The starting design was an 87-residue helical minibinder set against a metanogen output domain-containing protein from the Asgard group, of which the sequence here may be a single domain.

Target: MPKIENPLLISLYSYYVEKTLSETKSIEEANQRLRELGKEIGQQVYLNTEIVEKTKDNVATREDVAKLIEIIYKVLFDKKPNDIDMKSARGSVRITDDDCVWCQEVNLEGMRGFGYCEVFSGILEAVLEFKDVDAKVFQEMSKATGADSCIWNVRLV

Starting design: GSDAEELLELLQAVLDALLEEARSNEDYDDEEEAEFLESMRDLLDEVKEEIKDNGDGLSDEDILEKLEPAIIKFFAFFFIFIRKRRR

Backbone model:
Amino acid sequence: MPKIENPLLISLYSYYVEKTLSETKSIEEANQRLRELGKEIGQQVYLNTEIVEKTKDNVATREDVAKLIEIIYKVLFDKKPNDIDMKSARGSVRITDDDCVWCQEVNLEGMRGFGYCEVFSGILEAVLEFKDVDAKVFQEMSKATGADSCIWNVRLV
Amino acid sequence: GSDAEELLELLQAVLDALLEEARSNEDYDDEEEAEFLESMRDLLDEVKEEIKDNGDGLSDEDILEKLEPAIIKFFAFFFIFIRKRRR
């Protein structure tokens, strides 16, 4: 059961996304606001779940980041992403999830560049910040907008 | 604004359901969860008082901004407490 099992949470998020899109001037601004929401959520989640206990303190390498991502995914979503790629681009870790919990029945086809699941980008940025890792996380691809998978990029600064 | 007030009503309905579930459970023993629910209630009450005090003078953007702390708490609540109920 790798999905968020509360339809109410998904409905709330979908409503927040709708309001964000209606109130922003651009897709880039919408993506930024969803990441900011995610950072606030991630701060609460890091401090109040077993993530802090299950993750090492010294996160220095891309391999450390990949292990951290797996733990976060397991704790929050009870699943693994389909792939975590540390080799295709310098200073980056790419996360691929074919069955993203956030956008499984969302259809915003044609909204190019919109990161429906940028909330997770923000959650991950917050956890990395607690680990003293300077990173930018963004969603490259979303199933909600027509891609085959959701893809996030963790760019180490 | 009507759209942000609809979100407020949704959040209130969710909270009411969560409180009813907690209230009806004789074995409810999670003090941290109860404190979290109370803080969510206090945040929504504050927004309602601000709307009332401003006599419909707050825009949808104003109301949404004031709701954001509660929205964060709702999402965090699900990941912290609801996730554990499902194992």

All structures were computed models of the complex, and all binding outcomes were predictions drawn from them rather than measurements.

Binder helix 3 supplied most of the interface. Its F75 lay against target L9, L12, Y13 and I41, and its F79 against target I41, V45, L76, F77 and W102. Polar contacts flanked this hydrophobic center, binder E68 pairing with target Y16 and binder R83 with target E50. Helix 1 ran alongside, covering target L8, L12, Y15 and K19.

## Variant 1

With D3→V + I80→L installed, the binder was predicted to be far inferior to the starting design. In helix 1, D3 had formed a salt bridge with target K19, while I80 in helix 3 had rested on target N48. The variant could not be placed reliably on the target. Valine cannot make that bridge, but the reshaped side chain at position 80 may also have contributed.

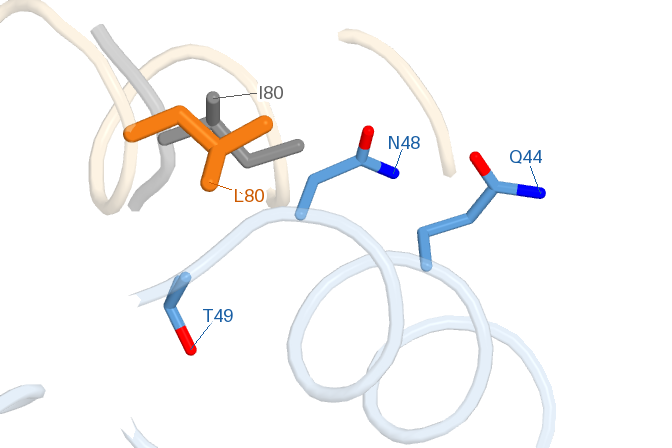
Binder I80→L near target Q44, N48 and T49, with the old side chain gray, the new one orange and target residues blue. Throughout, dashed lines are the polar contacts of just the one model drawn; the description keeps to bonds found in a majority of the models.

## Variant 2

Once F36→L + E68→F + F78→L were in the sequence, predicted affinity was far lower. F36 in helix 2 had only grazed target Q44. In helix 3, E68 had hydrogen-bonded to target Y16, and F78 had covered target N6 and L9. No dependable complex emerged, so the loss of a hydrogen-bonding group and of the ring at position 78 remained only plausible causes.

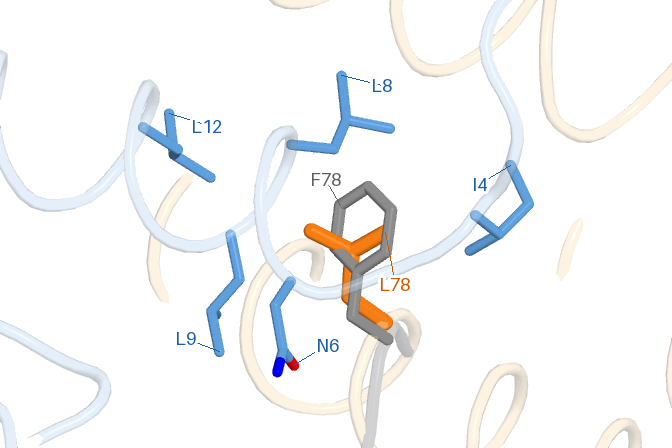
Binder F78→L beside target N6, L8, L9 and L12.

## Variant 3

If K73→Q + F75→Y + I80→Y were made, the models indicated, binding would probably be severely compromised. Along helix 3, K73 had brushed target Q44, F75 had occupied the hydrophobic center, and I80 had met target N48. Burying an unpaired hydroxyl at position 75 could be costly, as could extra bulk at 80, but the variant's position was too uncertain to tell.

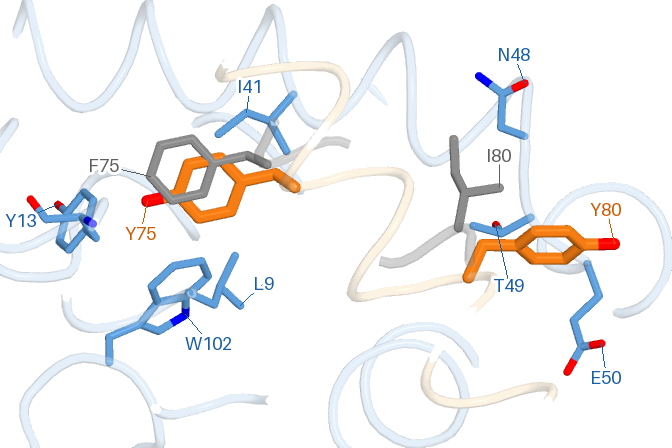
Binder F75→Y + I80→Y with target L9, Y13, I41, N48 and W102.

## Variant 4

Applied to the best design so far, still the starting one, A76→L + F78→L was predicted to disfavor binding. Binder L76 met target Q44 as alanine had, while binder L78 kept target L9 and exchanged N6 for L8. Some new contacts appeared farther along helix 3, but its I72 lost target I41. The altered side-chain volumes may have seated the helix less well.

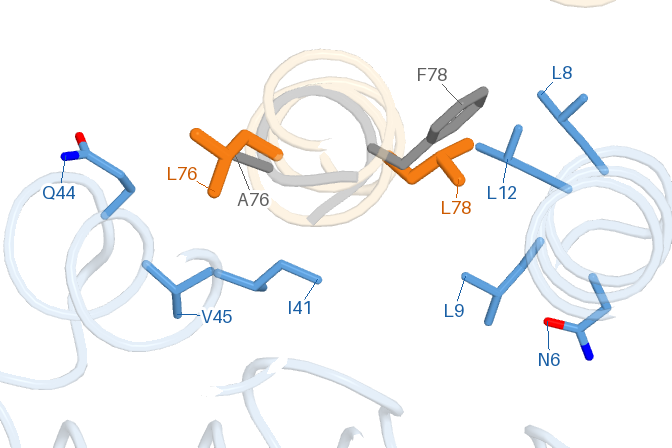
Binder A76→L + F78→L with target N6, L8, L9 and Q44.

## Variant 5

With L7→F + F78→Y installed, the design was predicted to be a superior binder, and both edits were carried forward. In helix 1, F7 kept leucine's contact with target Y15 and also reached L12. Binder Y78 preserved the packing against target N6 and L9 while adding a hydrogen bond to N6. Binder L18 and I82 also gained target I4, and binder F74 gained target L12. Broader nonpolar coverage and a partnered hydroxyl could each have helped.

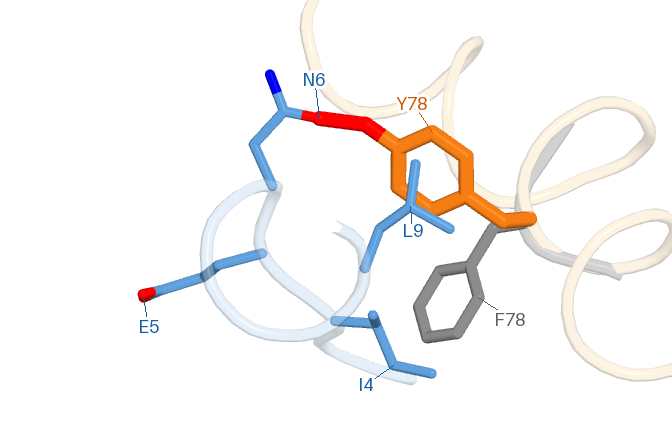
Binder F78→Y beside target I4, E5, N6 and L9.

## Variant 6

Once E33→F + F74→R were in the sequence, computed affinity fell far below that of variant 5. E33 in helix 2 had made no lasting target contact, whereas F74 in helix 3 had leaned on target L12. A charge beside that leucine seemed the likelier problem, although modeling produced no trustworthy arrangement to inspect.

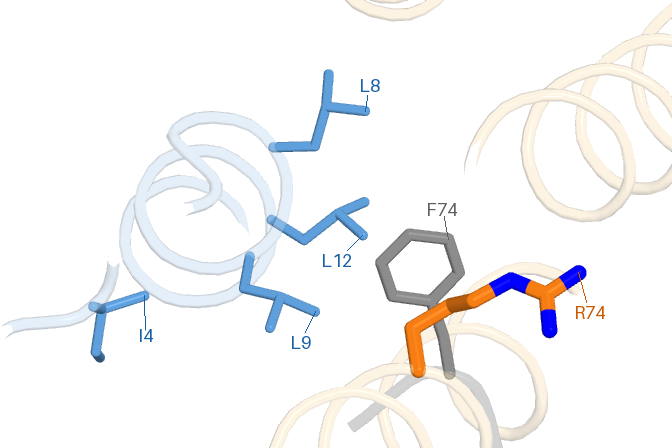
Binder F74→R near target I4, L8, L9 and L12.

## Variant 7

Were E21→R + E33→D made, binding was expected to be badly compromised. E21 in helix 1 had only skimmed target K3, and binder E33 had lain off the interface. The variant found no convincing seat on the target. Arginine might repel that lysine, but such sparse contacts did not explain so large a loss.

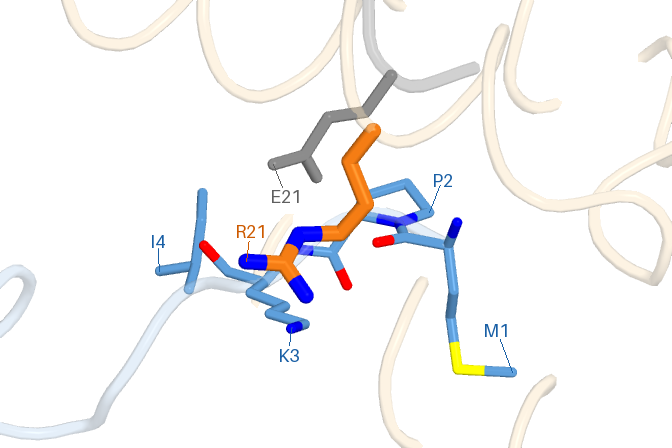
Binder E21→R, overlaid on the earlier design's pose, near target M1, P2, K3 and I4.

## Variant 8

Applied to the best design so far, R83→K disfavored binding in the prediction. Near the end of helix 3, arginine had bridged to target E50, hydrogen-bonded to the backbone of target V75, and lain against V75 and L76. Lysine made only glancing contacts, probably because its single amino group could not span the same partners as a broad guanidinium. Binder R87 picked up target E50, apparently without making up the difference.

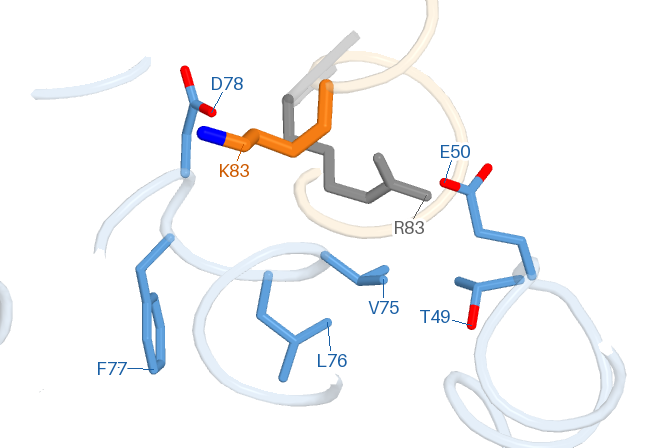
Binder R83→K among target E50, V75, L76, F77 and D78.

## Variant 9

With I72→A installed, the binder was modeled as superior to variant 5 and became the best design so far. In mid-helix 3, isoleucine had touched target E40 and I41, whereas alanine touched only E40. Binder E68 moved its hydrogen bond from target Y16 to the backbone of target L37, and binder L18 and I82 released target I4. The smaller side chain may have let the helix settle more comfortably, and alanine also favors helical structure.

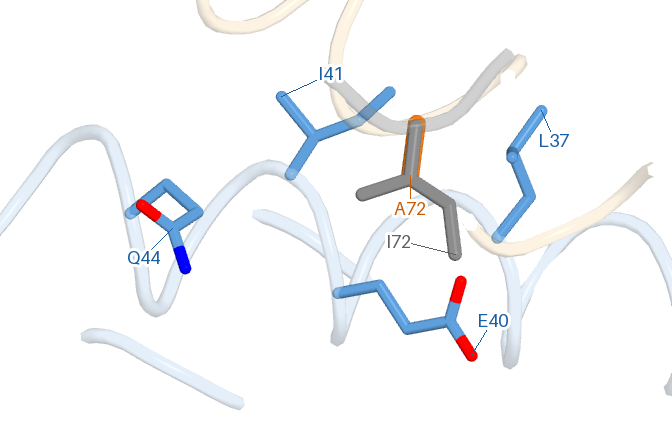
Binder I72→A facing target L37, E40, I41 and Q44.

## Variant 10

Once E65→Y + E68→A were in the sequence, predicted affinity was about unchanged, and neither helix 3 edit was kept. Binder Y65 lay against target R33, which glutamate had scarcely reached. Binder A68 gave up the hydrogen bond and packing with target L37, but also removed a negative charge beside target E40. Gains and losses may have canceled.

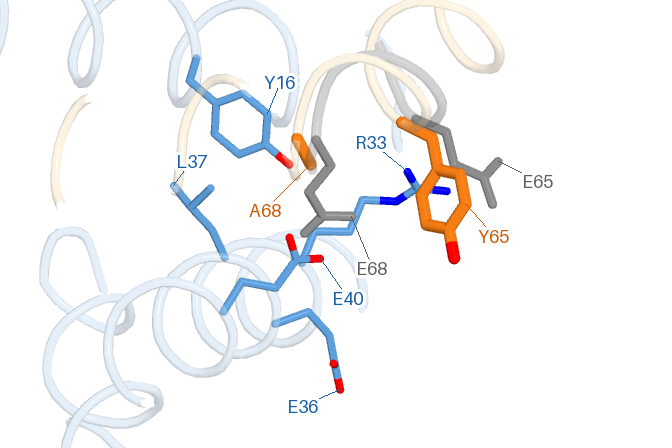
Binder E65→Y + E68→A with target Y16, R33, L37 and E40.

## Variant 11

If E65→R + E68→Q + F75→M were made, the prediction ran, binding would probably be improved, and all three helix 3 edits were carried forward. Neutral Q68 hydrogen-bonded to target Y16 and E40, where glutamate had put a like charge near E40. Flexible M75 kept the same target neighbors as phenylalanine: L9, Y13, I41 and W102. Binder R65 pressed against target R33 despite their shared charge, and binder K73 gained a hydrogen bond to target Q44. Relief of repulsion at position 68 was an attractive explanation, but no variant isolated that edit.

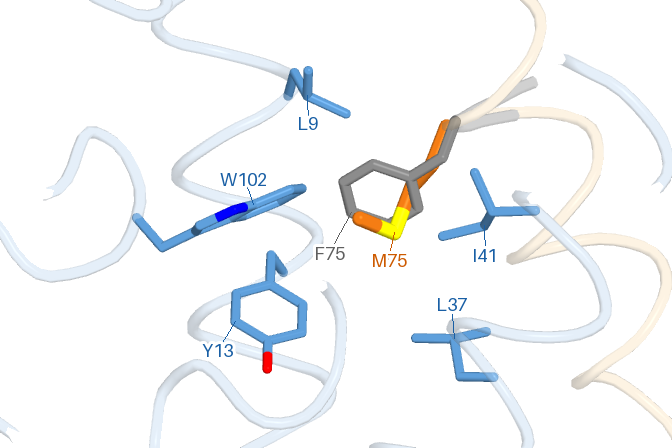
Binder F75→M among target L9, Y13, L37, I41 and W102.

## Variant 12

Applied to the best design so far, E32→D + L64→M was computed to be roughly binding-neutral and was not retained. Position 32 in helix 2 had no persistent target partner in either form. In helix 3, methionine covered target Y16 and K19 just as leucine had, suggesting that either nonpolar chain could serve.

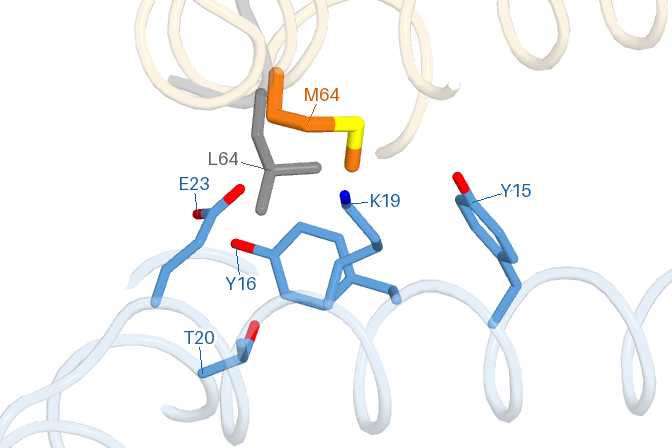
Binder L64→M beside target Y16, K19 and E23.

## Variant 13

With L64→M + I82→Y + R83→K installed, the binder was predicted to be about equivalent, so variant 11 stood. Along helix 3, M64 additionally reached target E23, and Y82 met target N6 where isoleucine had lacked a regular partner. Binder K83 traded the salt bridge with target E50 for one with D78 and hydrogen-bonded to the target backbone at V75 and L76. Losses elsewhere, including binder F79's contact with target I41, may have offset the additions.

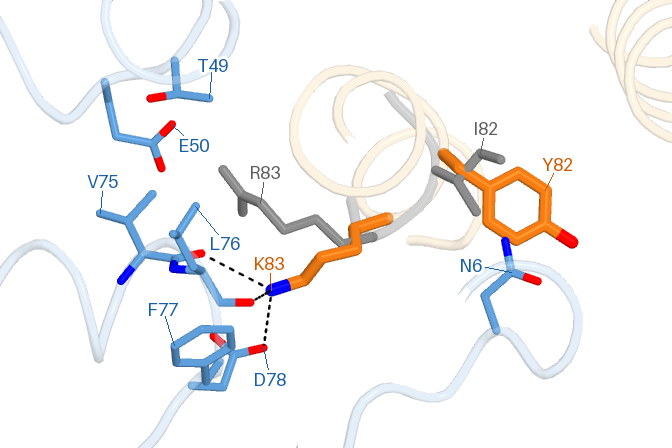
Binder I82→Y + R83→K with target N6, E50, V75, L76 and D78.

## Variant 14

Once R83→K alone was in the sequence of variant 11, expected affinity was essentially unchanged, and arginine stayed. Lysine kept the hydrogen bond to the backbone of target V75 and bridged to target D78 instead of E50, while binder K84 also lost its bridge to E50. Unlike in variant 8, lysine found definite polar partners, which may explain why the same edit was tolerated in this background.

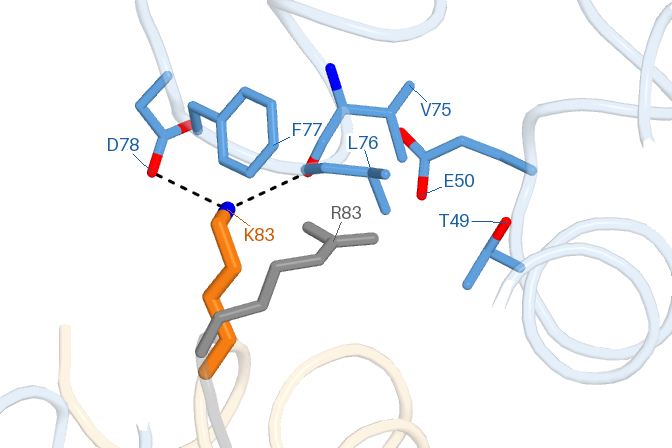
Binder R83→K near target E50, V75, L76 and D78.

## Variant 15

If E21→A + K73→S were made, modeled binding would probably be left much as it was, and neither edit was adopted. Position 21 in helix 1 had no stable target contact before or after. In helix 3, serine hydrogen-bonded to target Q44 as lysine had, suggesting that this contact needed neither length nor charge.

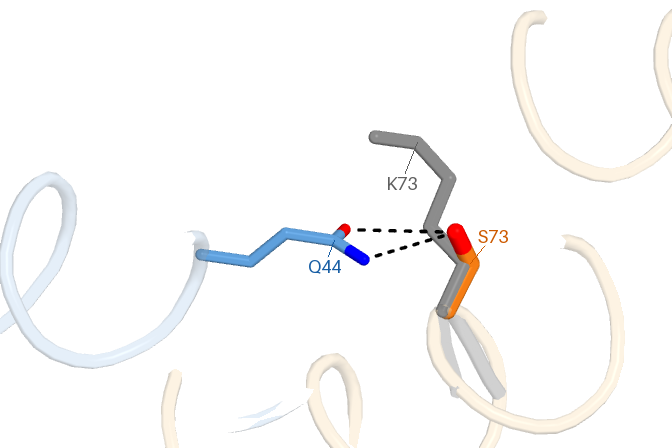
Binder K73→S beside target Q44.

## The resulting design

The overall best was variant 11, which carried L7→F + E65→R + E68→Q + I72→A + F75→M + F78→Y. It was predicted to bind far better than the start, with a confidently modeled interface.

Final design: GSDAEEFLELLQAVLDALLEEARSNEDYDDEEEAEFLESMRDLLDEVKEEIKDNGDGLSDEDILRKLQPAIAKFMAFYFIFIRKRRR

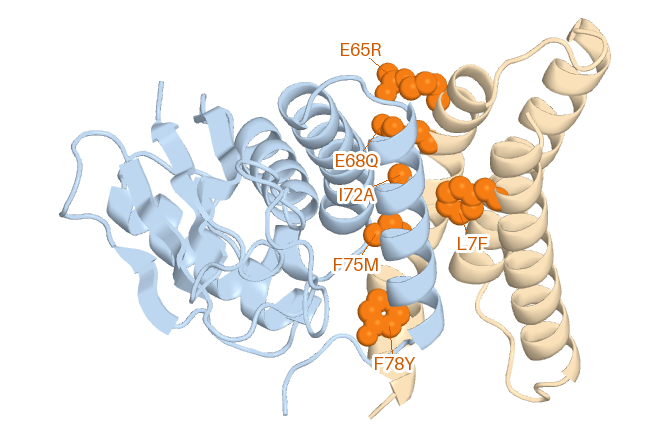
The whole final complex, with the target pale blue, the binder pale orange and side chains that differ from the start as orange spheres.

The predictions favored a helix with a nonpolar center and polar flanks. Binder M75 and F79 covered the target patch around L9, I41 and W102, although position 79 was never varied. Beside them, small A72 was preferred to isoleucine, the only gain traced to a single edit. Aromatic F7 and Y78 were favored as a pair, facing target Y15 and Y16 and target N6 and L9, respectively. On one flank, the best design offered neutral, hydrogen-bonding Q68 to target Y16 and E40. On the other, binder R83 engaged target E50 and the V75 backbone, with lysine an adequate substitute only in the later background.

The predictions argued against combinations that put leucine at binder position 78, a charge at 74, tyrosines at 75 and 80, or valine in place of the acid at 3, though none of these was tested alone. Extra contacts at the rim, from binder positions 64, 65 and 82, were no guarantee of better predicted binding.